User: A lone histidine sits in a loop at an otherwise largely helical site on my target, a helix-turn-helix protein from Pseudomonas. What does a 72-residue minibinder need to fit there?

Target: MSLRNALASALQLLRTERGLSQQDLGGKITSQHINLAENGKTSLTTDSLDEICRSLQVHPVAFLALMYAAHEQTSAADVLATAQADLNAMALLNSAINAAPEKKPHPRVAKAAQVTTAVQALKGAGHSRVEIAKVLGLSEPTVRRHWNRPQP

Starting binder: SRLTEREKEIARSLLAEGARRNLFKLVEESEEEARREGFSRREYMRLRSRRARELYAEYQRLAEILERMMSQ

The predicted pose of the binder on its target:
């Protein structure tokens, strides 16, 4: 199913579930625009989606989960689980996002000096190479290389 | 000796980078297993989601251990 048709299906499902007409859903977005969206003729901006979801009394993420479930021929539960898993693995599930987005993504590469600094600091605090490897997510050979470097 | 705040931030950053690397490996391994076993898309997504939740839980435990290691 195309993404535009998936949007149309999710919108129609939720509107009819709430017992609302296309006219009942209107606000800044017109009932004519809602009709076009439900016929797969247009997409929605993020602002329009937010307004519609307030009128439907549904979280926008729930709307998108239904939309992607239709698009991918799976359940909304599977979509939400996948999205949560991605956030969890990036350690972003409980994080606040910077309100001023960066114009260019910065690659995140550990510099050798940073690794030496952390390894030497934990070594000086009395921890083993095995413990240090575990908590820093490094191989034991990597920790050993930085463990053996001269301290400044 | 006690870690400086800079040293603590570096350690936390390295743990976060390890989590990201292991997510990438987990995705590759899950795709390979799904291909080998002939999983449907739904079966693949369930496998990937379960493994990612397990990975997140492990990294939460490691973060707690790291904080204890960095404190007195």
């Amino acid at each position: 199913m195309s993404l535009r048709n998936a949007l149309a299906s999710a919108l129609q499902l939720l509107r009819t579930e709430r017992g609302l007409s296309q006219q009942d859903l209107g606000g800044k977005i017109t009932s004519q625009h809602i009709n076009l969206a439900e016929n797969g003729k247009t997409s929605l901006t993020t602002d329009s989606l937010d307004e519609i979801c307030r009128s439907l009394q549904v979280h926008p993420v729930a709307f998108l989960a239904l939309m992607y479930a239709a698009h991918e021929q799976t359940s909304a539960a599977d979509v939400l689980a996948t999205a949560q898993a991605d956030l969890n693995a990036m350690a972003l599930l409980n994080s606040a996002i910077n309100a001023a987005p960066e114009k260019k993504p910065h690659p995140r590469v550990a510099k050798a000096a940073q690794v030496t600094t952390a390894v030497q600091a934990l070594k000086g605090a009395g921890h083993s190479r095995v413990e240090i490897a575990k908590v820093l997510g490094l191989s034991e050979p990597t920790v050993r290389r930085h463990w053996n470097r001269p301290q400044p | 000796s006690r870690l400086t705040e800079r040293e603590k931030e570096i350690a936390r950053s390295l743990l976060a980078e390890g989590a990201r690397r292991n997510l990438f490996k987990l995705v590759e391994e899950s795709e390979e297993e799904a291909r080998r076993e002939g999983f449907s898309r739904r079966e693949y997504m369930r496998l990937r989601s379960r493994r990612a939740r397990e990975l997140y839980a492990e990294y939460q435990r490691l973060a707690e251990i790291l904080e204890r290691m960095m404190s007195q």

Expert: We can compare each variant with the working design, the best one so far. All structures and outcomes here come from computation, with nothing measured experimentally. The starting binder has two helices and cannot be placed reliably on the target.

User: What does the first round, A11G, do?

Expert: It is predicted to impair binding. Neither version has a dependable pose, so contacts cannot explain why, though glycine may loosen the binder's first helix. A11 stays.

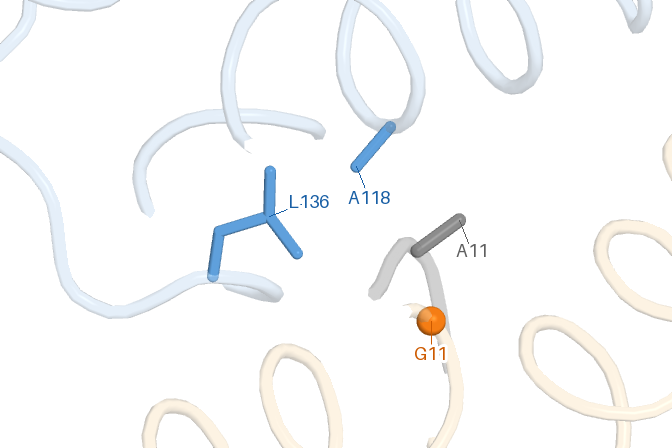
A11G is shown near target A118 and L136, with the old side chain gray, the new one orange and target residues blue. Only one of the repeated predictions is pictured each time, with dashes for its possible hydrogen bonds; some don't hold up in repeat predictions, and the text doesn't count them.

User: And M69H, in the second helix?

Expert: The modelled interface deteriorates, so methionine stays. The binder still has no settled position, leaving no contacts to compare.

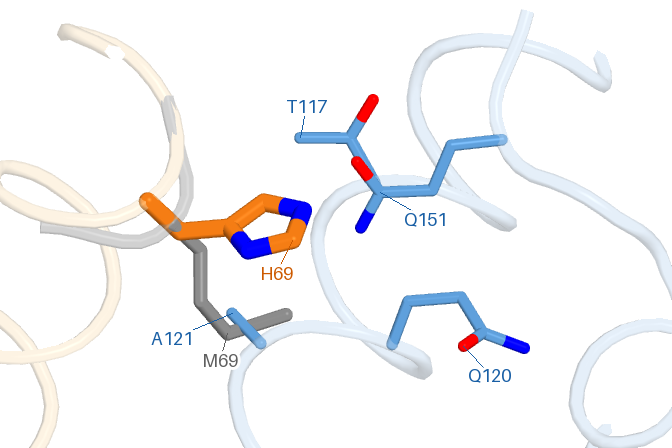
M69H is shown with target T117, Q120, A121 and Q151, the old binder laid onto the new pose.

User: What about L55A?

Expert: The modelled interface improves, and this becomes the working design. The binder now takes a definite pose, although A55, in its second helix, makes no lasting target contact. Removing bulk may let the surrounding surfaces meet.

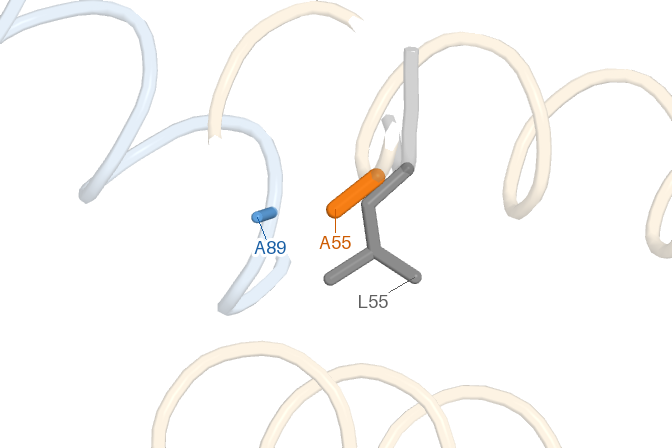
L55A is shown beside target A89.

User: How does M69Q fare on that background?

Expert: It is predicted to diminish binding sharply. Binder M69 lies against target L122, H127 (the loop histidine), E131 and V135, with a backbone hydrogen bond to H127. With glutamine the pose becomes uncertain, perhaps because a polar amide suits this partly greasy patch poorly.

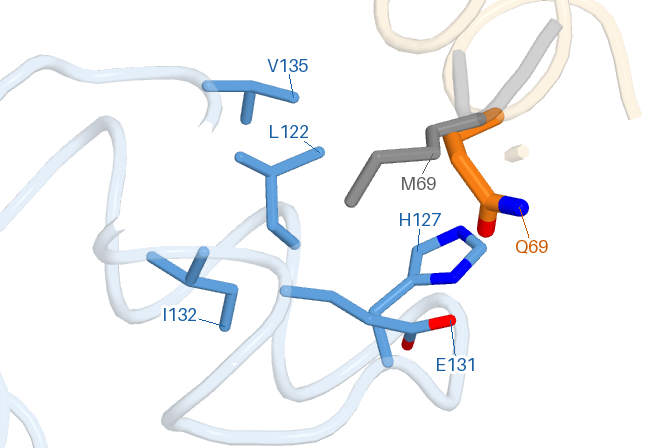
M69Q is laid onto the earlier pose, near target L122, H127, E131, I132 and V135.

User: What happens with R53N?

Expert: Predicted binding is about the same, so R53 stays. Either residue only grazes target A85. A new salt bridge between binder R46 and target D78 brings no net benefit.

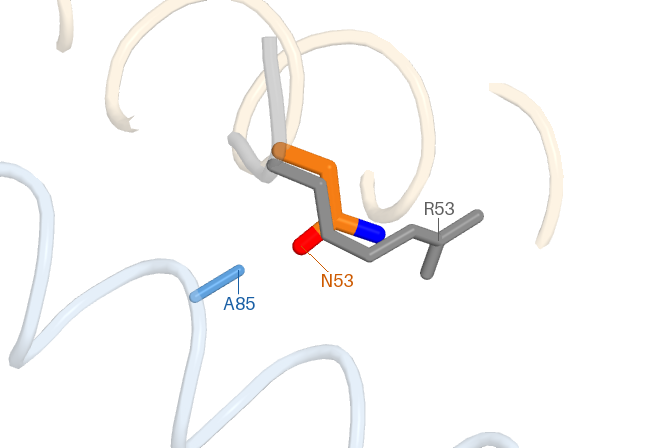
R53N is shown beside target A85.

User: And R42L?

Expert: The modelled interface holds level, and the mutation is not kept. Arginine skims target Q73 and T74, while leucine rests against T74. Binder R41 and A52 lose their packing with target E72 and A85, respectively, which may cancel the gain.

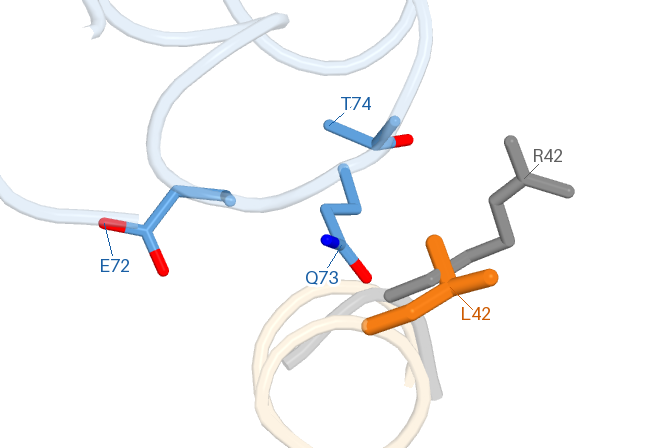
R42L is shown with target E72, Q73 and T74.

User: What about L15D/M45S?

Expert: The pair is predicted to impair binding severely. Binder L15 lightly touches target V135 and L136, and binder M45 sits against target T82; the variant has no reliable pose. A charge near hydrophobic residues or the loss of methionine's reach could be responsible.

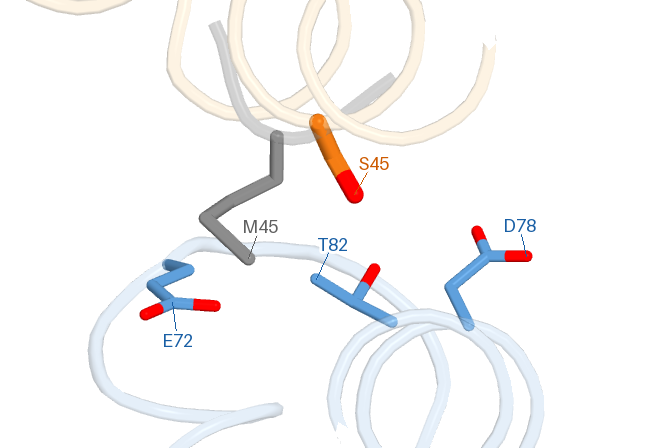
M45S is laid onto the earlier pose, near target E72, D78 and T82.

User: How does L3Y do?

Expert: The modelled interface deteriorates greatly. L3, in the binder's opening loop, nestles against target A121 and L122. With tyrosine the placement becomes uncertain, suggesting that its ring is too bulky or polar here.

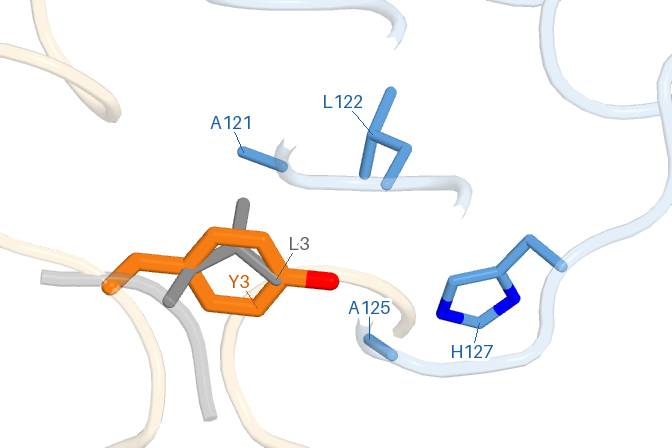
L3Y is shown with target A121, L122, A125 and H127.

User: And L3M/L62V?

Expert: Predicted binding hardly changes, so both leucines stay. M3 preserves the contacts with target A121 and L122, consistent with a flexible hydrophobic chain fitting there. Binder position 62 shifts from target K134 to V135. Elsewhere, binder R53 gains a salt bridge to target D78, and binder A52 loses its packing against target A85.

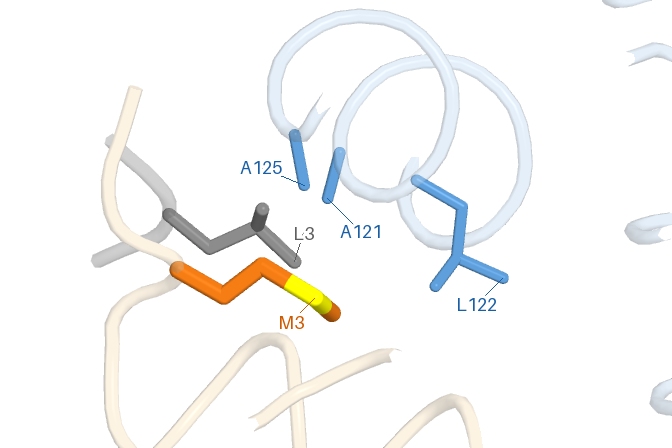
L3M is shown with target A121, L122 and A125.

User: What comes of L15S/R41F?

Expert: This round is predicted to diminish binding greatly, and no dependable pose remains. Phenylalanine cannot replace the salt bridge from binder R41 to target E72, while serine removes a hydrophobic group near target V135 and L136. Both polar replacements of L15 fare badly, but neither comes alone, so the cause stays open.

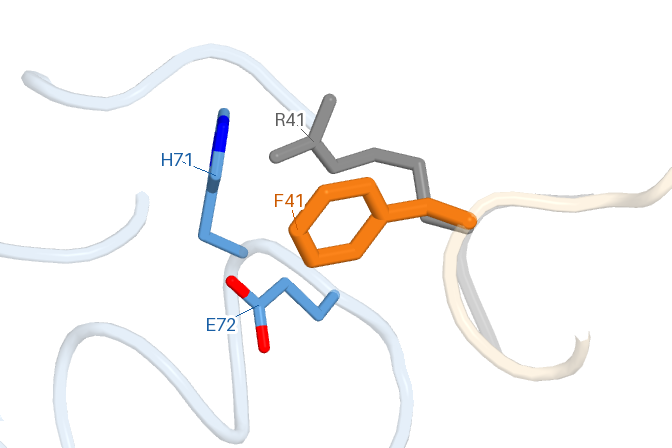
R41F is laid onto the earlier pose, near target H71 and E72.

User: What about Q72H, at the binder's tail?

Expert: The modelled interface is about as good as before, and glutamine stays. Its hydrogen bond to target H127 disappears in the variant, as does the packing of binder M45 and A52 against target T82 and A85. Those contacts appear dispensable.

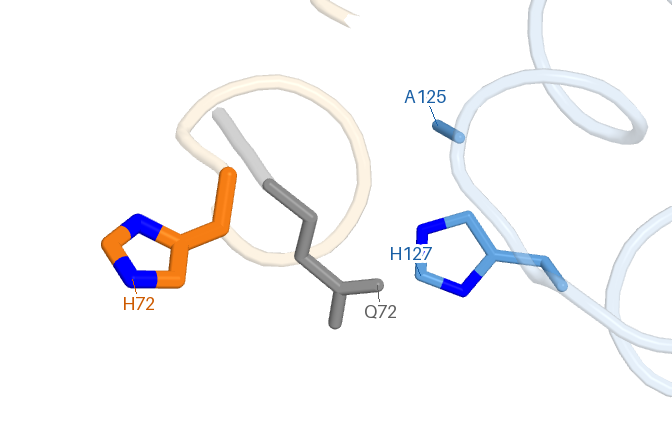
Q72H is shown with target A125 and H127.

User: And A11F/L23Y?

Expert: Together they are predicted to impair binding heavily. Binder A11 brushes target A118 and L136, and binder L23 rests on target A89. With both rings present, the binder cannot be placed reliably. Crowding at 11 or a poorly accommodated hydroxyl at 23 could explain it.

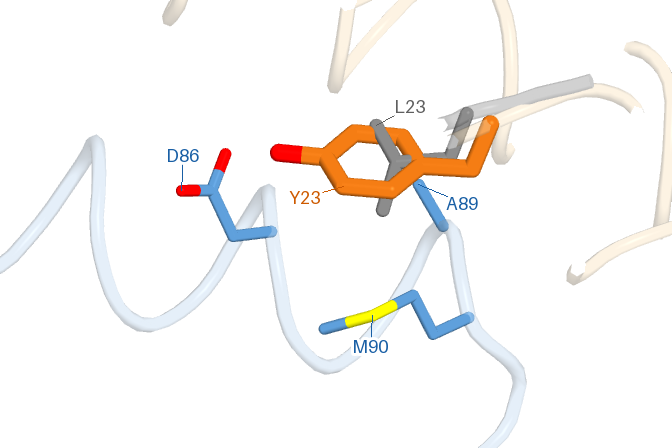
L23Y is shown with target D86, A89 and M90.

User: How does R2T/I10M fare?

Expert: The modelled interface deteriorates sharply, leaving the pose uncertain. Binder R2 has no persistent target contact, whereas I10 lies against target Q114 and T117. Losing isoleucine's branched shape may matter, but the two effects cannot be separated.

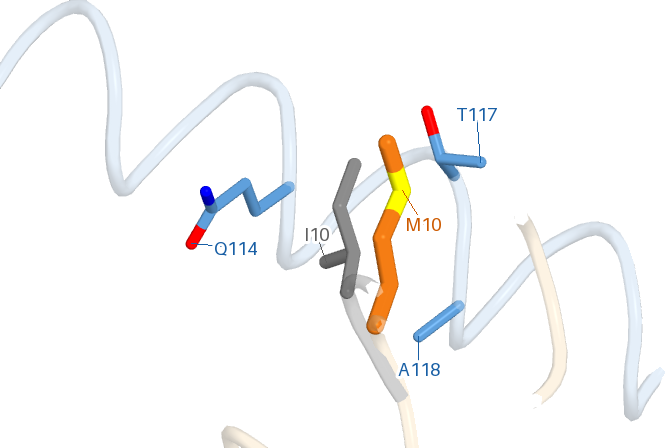
I10M is shown with target Q114, T117 and A118.

User: What does L23F do?

Expert: It is predicted to boost binding and joins the working design. Where leucine meets only target A89, phenylalanine spreads across D86, A89 and M90. Its broad ring probably covers this patch better, with no hydroxyl to accommodate. Binder M69 also gains contact with target I132, while binder R41 and M45 lose packing against target E72 and T82.

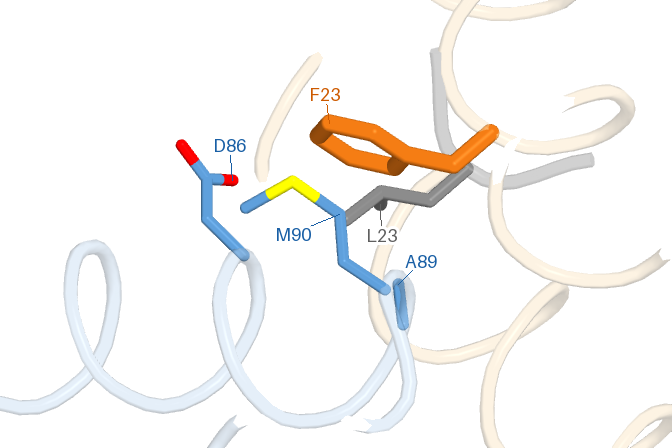
L23F is shown with target D86, A89 and M90.

User: And S49T/Q72Y?

Expert: The pair is predicted to improve binding, and both mutations carry forward. The contacts do not explain it. Threonine, like serine, only skims target T82 and A85, and tyrosine gives up glutamine's faint touch on target H127 without finding a steady partner.

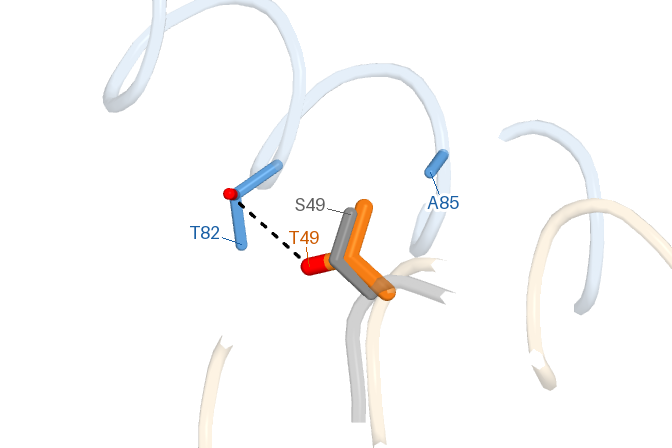
S49T is shown with target T82 and A85.

User: What about A11Y/R48T?

Expert: The modelled interface deteriorates severely, with no trustworthy pose. Threonine removes the salt bridge from binder R48 to target D86, and tyrosine puts a large ring where alanine just reaches target A118 and L136. Either could account for the loss.

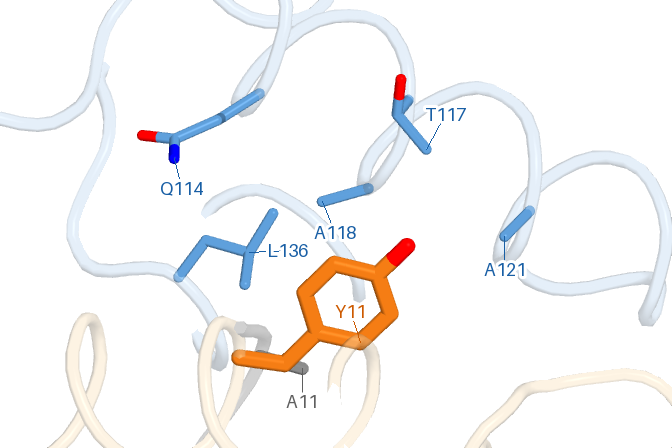
A11Y is shown with target Q114, T117, A118, A121 and L136.

User: How does M69D do?

Expert: It is predicted to diminish binding greatly. Aspartate keeps neither methionine's packing against target H127, E131 and V135 nor the backbone hydrogen bond, although binder L62 gains contact with V135. Repulsion from E131 may contribute, but the histidine and glutamine results suggest a broader need for a nonpolar chain.

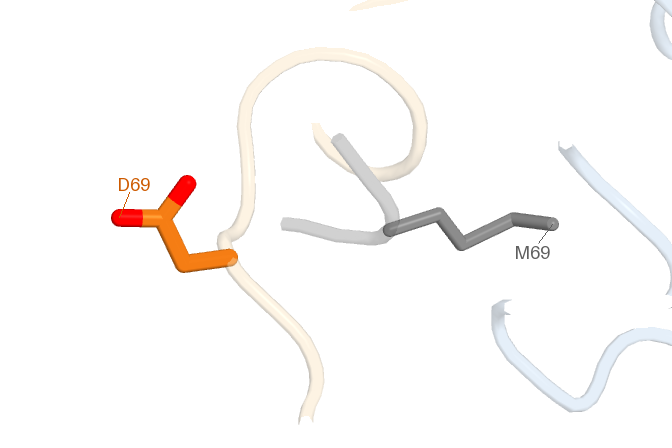
M69D is shown with the old binder laid onto the new pose and no target residue close enough to draw.

User: And A55Y?

Expert: This mutation is predicted to impair binding strongly. Alanine grazes target A89, tyrosine finds no stable contact, and binder R20 loses its hydrogen bond to the backbone of target M90. As with leucine at 55, bulk may keep the binder from seating properly.

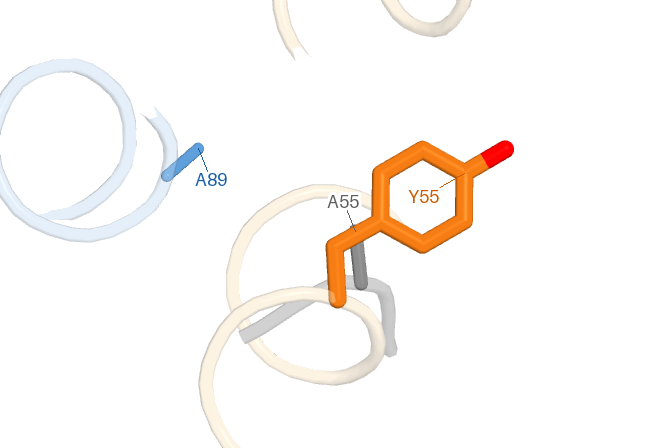
A55Y is shown beside target A89.

User: What happens with T49S?

Expert: The modelled interface deteriorates, so T49 stays. Serine packs against target T82 and hydrogen-bonds to it, while threonine merely brushes T82 and A85, so the contacts do not account for the result. Because binder Y72 is unchanged, this round supports a contribution from threonine itself.

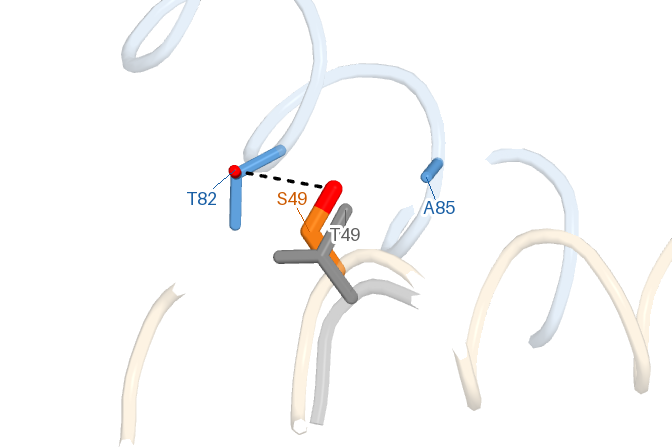
T49S is shown with target T82 and A85.

User: Which design comes out best?

Expert: The one carrying L23F/S49T/L55A/Q72Y, which has a confidently modelled interface and is predicted to bind far better than the start.

Its sequence is: SRLTEREKEIARSLLAEGARRNFFKLVEESEEEARREGFSRREYMRLRTRRAREAYAEYQRLAEILERMMSY

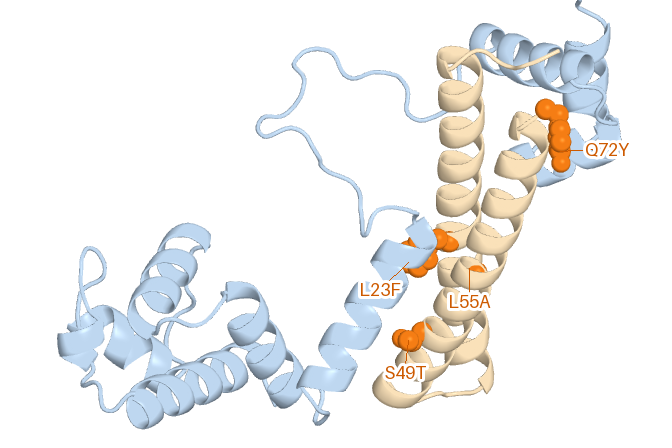
The final complex is shown with the target pale blue, the binder pale orange and side chains that differ from the start as orange spheres.

User: So what does this target want from a binder?

Expert: The predictions favor hydrophobic coverage of two regions. Around target A85 to A91, binder F23 supplies a plain aromatic ring, alongside F24, A52, Y56 and Y59. Across target Q114 to L136, the binder uses aliphatic chains: leucine or methionine at 3, then I10, L14, L62, I65 and L66, with M69 beside target H127.

Polar contacts complete the modelled interface. Binder R41 and R48 form salt bridges with target E72 and D86, and binder R20 and R21 hydrogen-bond to the target backbone at M90 and G137, though no round isolates these arginines. The predictions also favor alanine at binder positions 11 and 55 and threonine at 49, despite their scant contacts.

They disfavor bulk at 55, tyrosine at 3, glycine at 11 and polar or charged residues at 69. Large rings at 11 and polar residues at 15 also look risky, although that evidence comes only from paired mutations.